# Substitutions in a minibinder against ribosomal protein mL53

The binder covered a surface of strands, helices and loops on large ribosomal subunit protein mL53 from Phlebobranchia. One strand of this 66-residue minibinder paired with a strand near the target's N-terminus, and another with a strand further along the target chain. Beside them lay hydrophobic and aromatic target side chains, bordered by charged ones.

Target sequence: MAGPPRFVPTVIGKLVKIARKRPDLTNVSSIQIHMCPWEKNSTSTKSFWMTVSGEKSRKTNRLCPINTNVAHDGSEPTITVQFYDEEKLCIHGQYLTAEEIMYHFNSFCINKGLVKKDTNTTLF

Starting binder: GREYYVYEMNDGEYRVTVIVDERHRILAIMVRNGNGEISPETLRRIERRARAIVAAAAARERRHNQ

The predicted pose of the binder on its target:
């Protein structure tokens, strides 16, 4: 049974600061991206893909595969991130801007760097 | 900026964090598995359950606020 939700306000300045950090793939074992690139709802997911595929990101972990599944069936864009501690993050890009996708991605990546074994795994 | 709601739930051995926007749409799901890789089928099942929980919570909030 789920408990009551916790409200997390995010001020615009904090969101932008985190979103603009260089992607750090140190704790990321793989990234899978699903999108219909011709659909308007995948523009932000495509931007994320280009960002994490860049050399600045890849040099942080050259062993991290980044794979893209291109579809034409109208399915929603998704980003699935596998971490080395076996946690899996799925981001639904349909409702997010490119900055918001980067914000959530970077937040979870940063949280992995702050959390030691068997401790709280989220900043939330 | 955007404001988020965070749901914490368990699904068997999986610990699940669901990030939801003000319109009760799921933005992200984090799944922690204590014992191994999480299959795409398991992730899809967990997502369906998360959607149901969020929808039920949204409906309860509307009734409470009326």
């Amino acid at each position: 049974m789920a408990g009551p939700p916790r409200f997390v306000p995010t001020v615009i300045g904090k969101l932008v600061k985190i979103a603009r950090k260089r992607p750090d793939l140190t704790n990321v074992s793989s990234i899978q991206i699903h999108m219909c690139p011709w659909e308007k709802n995948s523009t932000s997911t495509k931007s994320f893909w280009m960002t994490v595929s860049g050399e600045k990101s890849r040099k942080t972990n050259r062993l991290c595969p980044i794979n893209t599944n291109v579809a034409h069936d109208g399915s929603e864009p998704t980003i699935t991130v596998q971490f080395y501690d076996e946690e899996k993050l799925c981001i639904h890009g349909q409702y997010l801007t490119a900055e918001e996708i980067m914000y959530h991605f970077n937040s979870f990546c940063i949280n992995k760097g702050l959390v030691k074994k068997d401790t709280n795994t989220t900043l939330f | 900026g955007r404001e988020y709601y965070v749901y914490e739930m368990n699904d068997g051995e999986y610990r699940v964090t669901v990030i939801v926007d003000e319109r009760h749409r799921i933005l992200a799901i984090m799944v922690r598995n204590g014992n191994g890789e999480i299959s795409p089928e398991t992730l899809r099942r967990i997502e369906r359950r998360a959607r149901a929980i969020v929808a039920a919570a949204a409906a309860r909030e509307r009734r409470h606020n009326q």

All structures and binding outcomes here were estimated by computation, and none was measured. Each variant was made from, and compared with, the best design so far, called the template. Substitutions were carried forward only where a new template is announced.

## Glutamine in place of Glu3

Glutamine in place of Glu3, in the binder's first strand, left predicted affinity about the same. Both side chains rested against target Phe7, a contact that apparently did not need the negative charge.

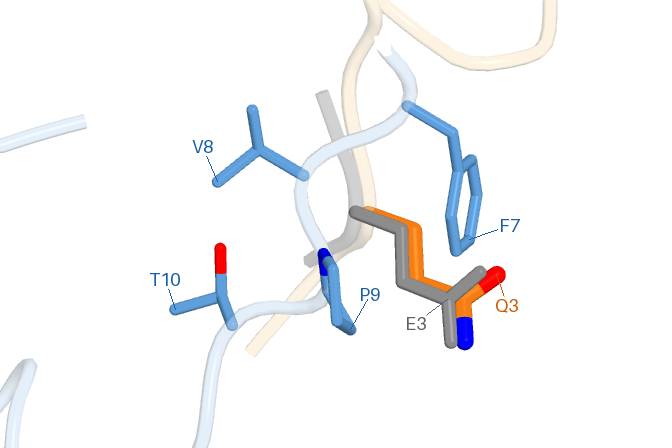
Glutamine (orange) in place of binder Glu3 (gray), with target Phe7, Val8, Pro9 and Thr10 (blue). Each close-up shows one of several predicted models, with close polar atoms joined by dashes; a bond that most other predictions lack is treated as absent in the text.

## Phenylalanine in place of Tyr7

Phenylalanine in place of Tyr7, further along that strand, gave a predicted loss. The ring still met target Pro5, but binder Tyr4 lost its backbone hydrogen bond to target Val8. Removing the hydroxyl may have unsettled the strand pairing indirectly.

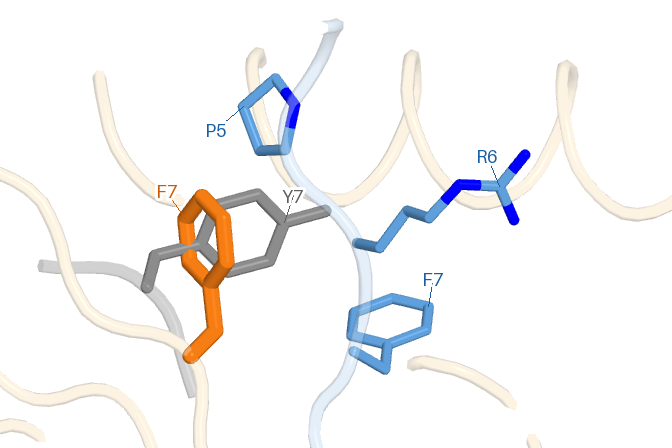
Phenylalanine in place of binder Tyr7, with target Pro5, Arg6 and Phe7.

## Lysine in place of Arg2, asparagine in place of Ile38

With lysine for Arg2 and asparagine for Ile38, both in binder loops, predicted affinity was essentially unchanged. Lysine kept the salt bridge to target Glu100 and traded a hydrogen bond with target Tyr95 for one with Thr10. Asparagine bonded to the backbone of target Glu86, replacing a backbone bond to Lys88. These exchanges may have balanced out.

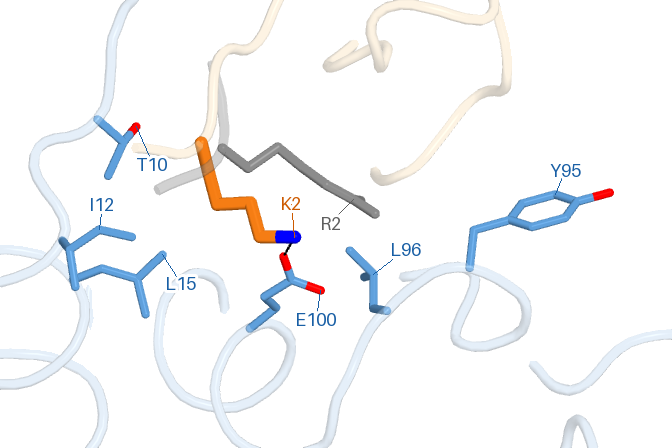
Lysine in place of binder Arg2, with target Thr10, Leu15, Tyr95 and Glu100.

## Methionine in place of Ala28

Methionine in place of Ala28, in the binder's third strand, was predicted to bind more tightly. Alanine had reached only target Ile91, whereas methionine also reached Leu89, His104 and Phe124. Binder Tyr4 and Met30 gained contact with target Phe124 too, although binder Ile19 lost some of its packing. The long, flexible side chain probably filled hydrophobic space that alanine left empty. This variant became the template.

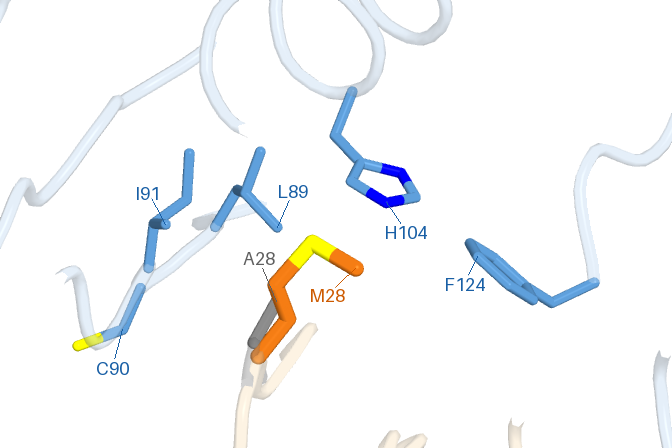
Methionine in place of binder Ala28, with target Leu89, Ile91, His104 and Phe124.

## Valine in place of Tyr4, glutamine in place of Met30

Valine for Tyr4 and glutamine for Met30, in the binder's first and third strands, lowered predicted affinity. Valine kept the backbone bond to target Val8 but no longer reached Thr10, His104 or Phe124. Glutamine hydrogen-bonded to target Glu87 while giving up Leu89 and Phe124. Either retreat from the hydrophobic surface could have been responsible.

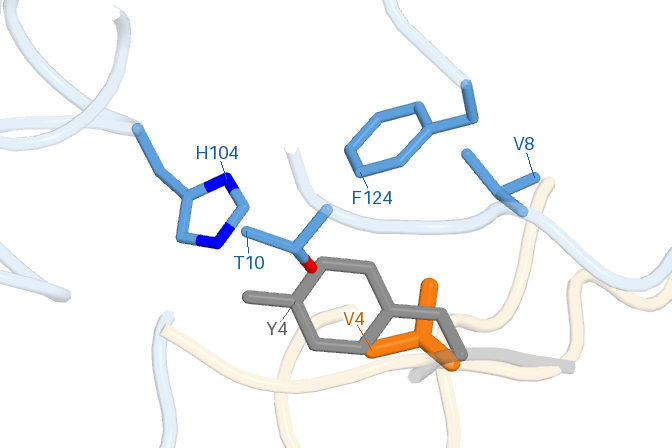
Valine in place of binder Tyr4, with target Val8, Thr10, His104 and Phe124.

## Proline in place of Ile29, glutamate in place of Ile38

Proline for binder Ile29 and glutamate for binder Ile38 made binding far less likely, by the model, and no reliable complex emerged. Ile29 had paired with the backbone of target Cys90, and Ile38 had lain against target Lys88. Proline lacks the amide hydrogen used in strand pairing, making it a plausible but unproven cause.

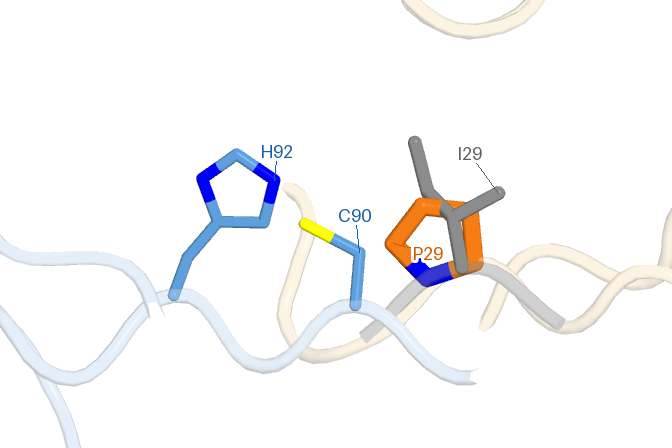
Proline in place of binder Ile29, laid onto the earlier design's pose, with target Cys90 and His92.

## Glutamate in place of Arg25

Glutamate in place of Arg25, in a binder loop, caused a large predicted loss. Contact with target Tyr95 persisted, but binder Tyr4 and Met30 came away from target Phe124. An aromatic face generally suits a positive neighbour better than a negative one, which may explain part of the effect.

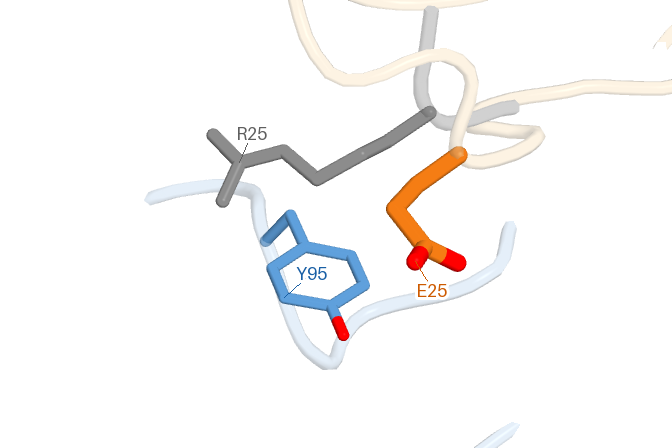
Glutamate in place of binder Arg25, with target Tyr95.

## Serine in place of Leu27

With serine in place of Leu27, in the third strand, the binder was expected to be much weaker. The backbone bond to target His92 and the contact with Leu96 survived, but binder Arg2 and Tyr4 lost hydrogen bonds to target Tyr95 and His104. Small, polar serine probably covered this greasy spot less well.

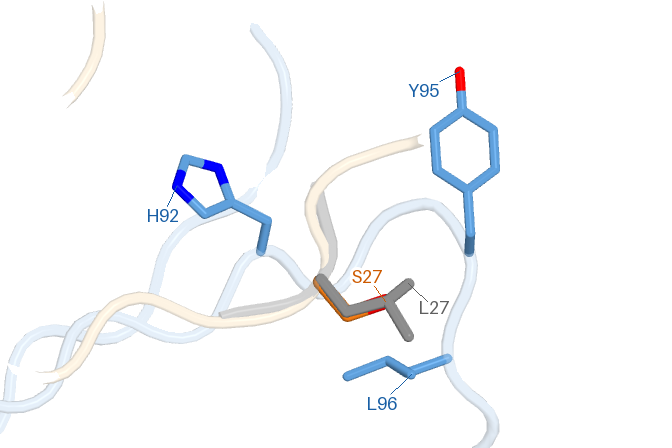
Serine in place of binder Leu27, with target His92, Tyr95 and Leu96.

## Methionine in place of Glu47

Methionine in place of Glu47, on the binder's helix, sharply lowered predicted affinity. Glutamate had only grazed target Cys90 and His92, while methionine settled against His92. However, binder Tyr4 and Ile19 lost contact with target Phe124, so the local packing may have come at the expense of the wider fit.

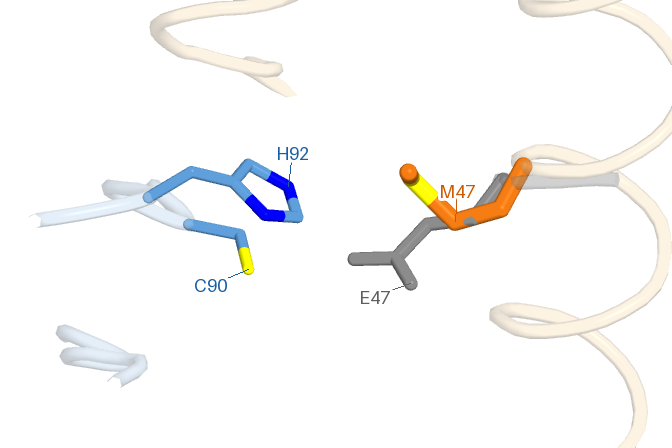
Methionine in place of binder Glu47, with target Cys90 and His92.

## Phenylalanine in place of Tyr4

Phenylalanine in place of binder Tyr4 was predicted to bind far more weakly. The ring stayed against target His104, but without the hydroxyl it could not hydrogen-bond to it. Contacts with target Thr10 and Phe124 vanished, and binder Met28 and Met30 also left Phe124. The hydroxyl seemed to hold the ring where it supported this cluster.

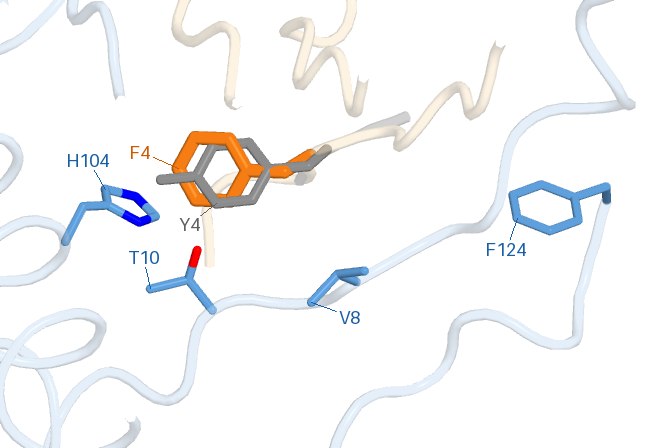
Phenylalanine in place of binder Tyr4, with target Val8, Thr10, His104 and Phe124.

## Aspartate in place of Glu8, alanine in place of Leu43

Aspartate for Glu8 in the binder's first strand and alanine for Leu43 in its helix produced a large predicted loss. The shorter acid kept the salt bridge to target Arg6, and alanine gave up only a faint contact with target Thr80. Binder Glu47 came near the like-charged target Glu76, but the contacts did not readily explain so large a drop.

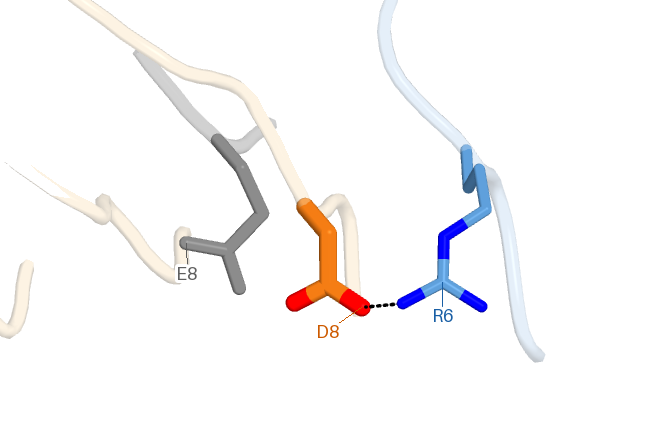
Aspartate in place of binder Glu8, with target Arg6.

## Phenylalanine in place of Tyr7, methionine in place of Leu27

Predicted affinity was much lower with phenylalanine for binder Tyr7 and methionine for binder Leu27. Both kept their partners, target Pro5 for the former and His92 and Leu96 for the latter, yet binder Tyr4 and Met28 lost target Phe124. Phe7 alone had already been unfavorable in the binder, so methionine's share was unclear.

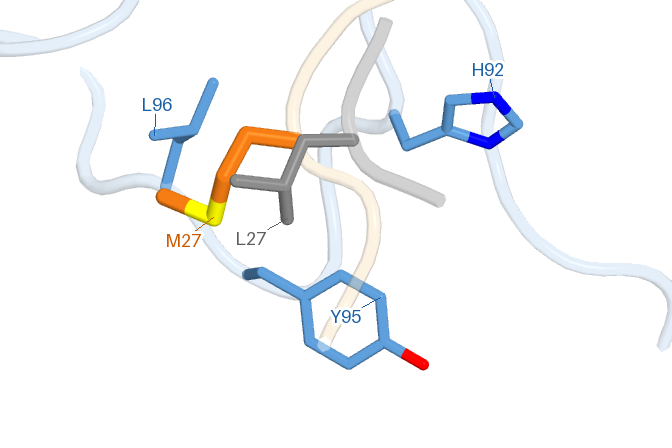
Methionine in place of binder Leu27, with target His92, Tyr95 and Leu96.

## Proline in place of Leu43, leucine in place of Glu47

Proline for Leu43 and leucine for Glu47, both in the binder's helix, made binding much less likely, by the model, which could not place the variant with certainty. The original residues had only brushed target Thr80, Lys88, Cys90 and His92. Proline may have disrupted the helix, though the leucine could also have contributed.

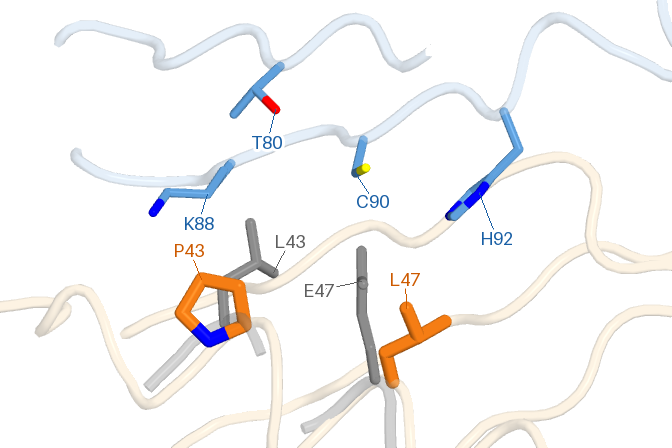
Proline and leucine in place of binder Leu43 and Glu47, with target Thr80, Lys88, Cys90 and His92.

## Proline in place of Asn35, phenylalanine in place of Leu43

Proline for the binder's loop residue Asn35, with phenylalanine for Leu43, was expected to give a far weaker binder. Proline lost a marginal contact with target Glu86. Phenylalanine reached target Cys90, while binder Met30 left target Phe124. A stiffened loop or a crowding ring could have been the cause.

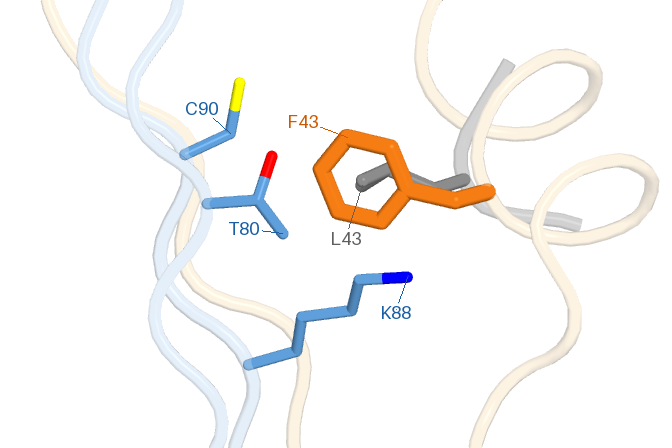
Phenylalanine in place of binder Leu43, with target Thr80, Lys88 and Cys90.

## Phenylalanine in place of Tyr4, isoleucine in place of Glu8

Phenylalanine for binder Tyr4 and isoleucine for binder Glu8 brought a steep predicted loss, with no dependable binding arrangement. The pair removed both the hydroxyl that bonded to target His104 and the charge that paired with target Arg6. Since the phenylalanine was very costly alone, isoleucine's effect could not be separated.

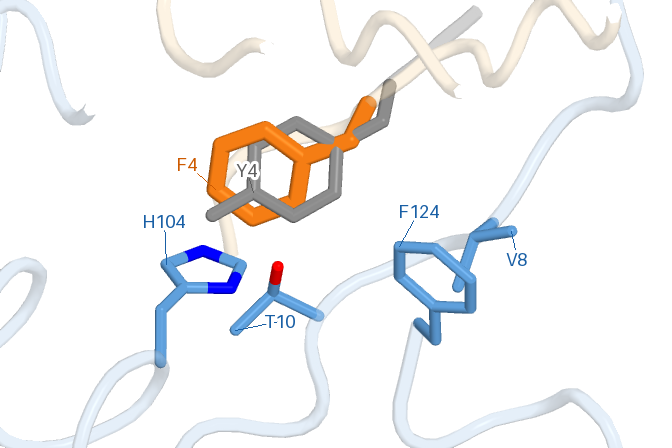
Phenylalanine in place of binder Tyr4, with target Val8, Thr10, His104 and Phe124.

## Threonine in place of Asn33, leucine in place of Arg51

With threonine for Asn33 in the binder's third strand and leucine for Arg51 in its helix, predicted affinity was lower. Threonine, like asparagine, stayed at the fringe near target Glu86. Leucine could not keep the salt bridge to target Glu76, a likely contributor, and binder Tyr4 and Met30 also lost target Phe124.

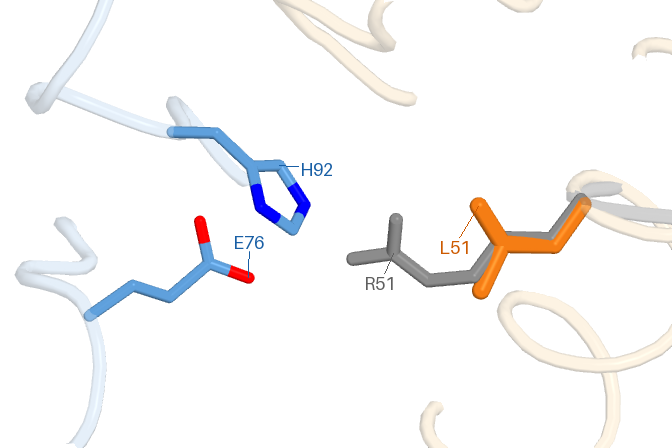
Leucine in place of binder Arg51, with target Glu76 and His92.

## Phenylalanine in place of Tyr7, with Met28 present

Phenylalanine in place of binder Tyr7, now alone on the Met28 template, was predicted to bind much more weakly. The ring no longer held steadily to target Pro5, and binder Met28 and Met30 lost target Phe124. The hydroxyl again seemed to matter, although no target hydrogen bond accounted for it.

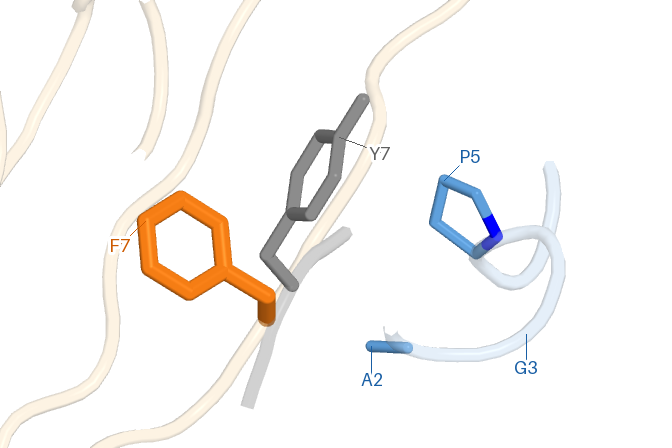
Phenylalanine in place of binder Tyr7, with target Ala2, Gly3 and Pro5.

## Glutamate in place of Asn33, methionine in place of Ile53

Glutamate for binder Asn33 and methionine for the binder's helix residue Ile53 made little difference to predicted affinity. Glutamate brought a like charge near target Glu86, and methionine lost the contact with target Ala2. Both positions were perhaps peripheral enough to tolerate this.

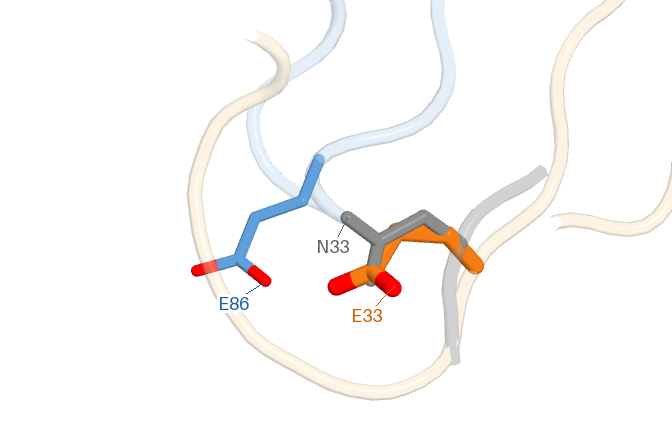
Glutamate in place of binder Asn33, with target Glu86.

## Methionine in place of Tyr5, phenylalanine in place of Met30

Methionine for Tyr5 and phenylalanine for Met30, in the binder's first and third strands, gave a predicted gain. Met5 kept target Phe7 but released Pro5. Phe30 kept target Leu89 and Phe108, gave up Phe124 and added Glu87 and Lys88, while binder Glu37 gained a backbone hydrogen bond to target Glu86. The broad ring may have covered the target strand better, but neither substitution was tested alone. This variant became the template.

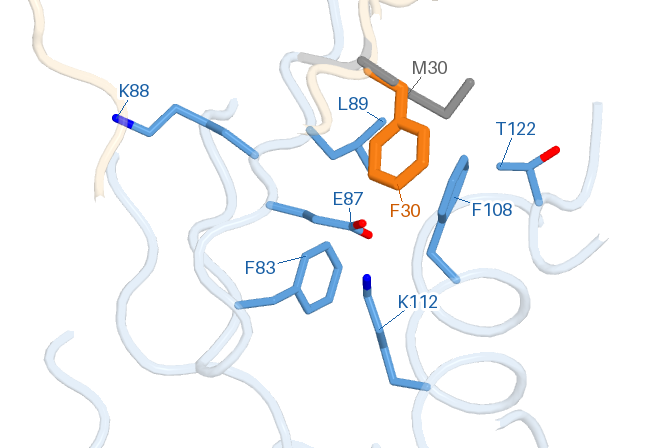
Phenylalanine in place of binder Met30, with target Glu87, Lys88, Leu89 and Phe108.

## The resulting design

The best design overall carried Met5, Met28 and Phe30. It had a confidently modelled interface and was predicted to bind far more tightly than the starting binder.

Final binder: GREYMVYEMNDGEYRVTVIVDERHRILMIFVRNGNGEISPETLRRIERRARAIVAAAAARERRHNQ

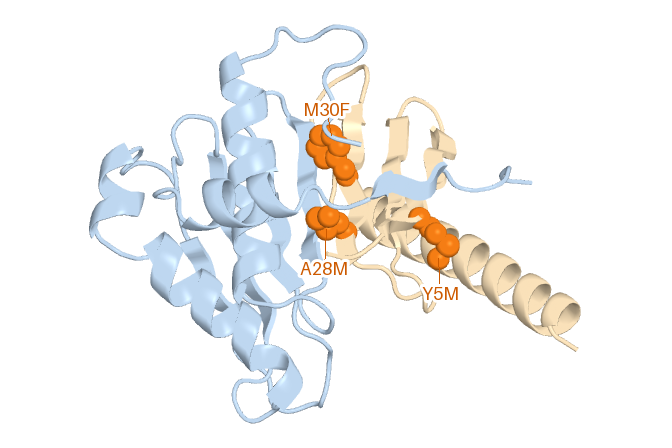
The whole final complex, with the target pale blue, the binder pale orange and side chains that differ from the start as orange spheres.

## What the predictions favored

The predictions favored two paired binder strands: Tyr4 and Val6 along target Val8 and Arg6, and Leu27, Ile29 and Val31 along target His92, Cys90 and Lys88. Between them, the target surface of Leu89, Ile91, His104, Phe108 and Phe124 suited large hydrophobic side chains. Methionine at binder position 28 was the only gain isolated, while phenylalanine at 30 helped or was tolerated alongside Met5.

The binder did best with tyrosine, hydroxyl included, at positions 4 and 7, leucine at 27, arginine at 25 and glutamate at 47. Salt bridges from binder positions 2, 8 and 51 to target Glu100, Arg6 and Glu76 appeared worth keeping, though none was tested in isolation. Binder positions 3, 33 and 53 allowed some latitude.

The predictions argued against small or polar replacements on the hydrophobic surface and, less certainly, against proline in the paired strand or helix. They also warned against trusting a new local contact when the packing around target Phe124 loosened, as it did in many variants with lower predicted affinity.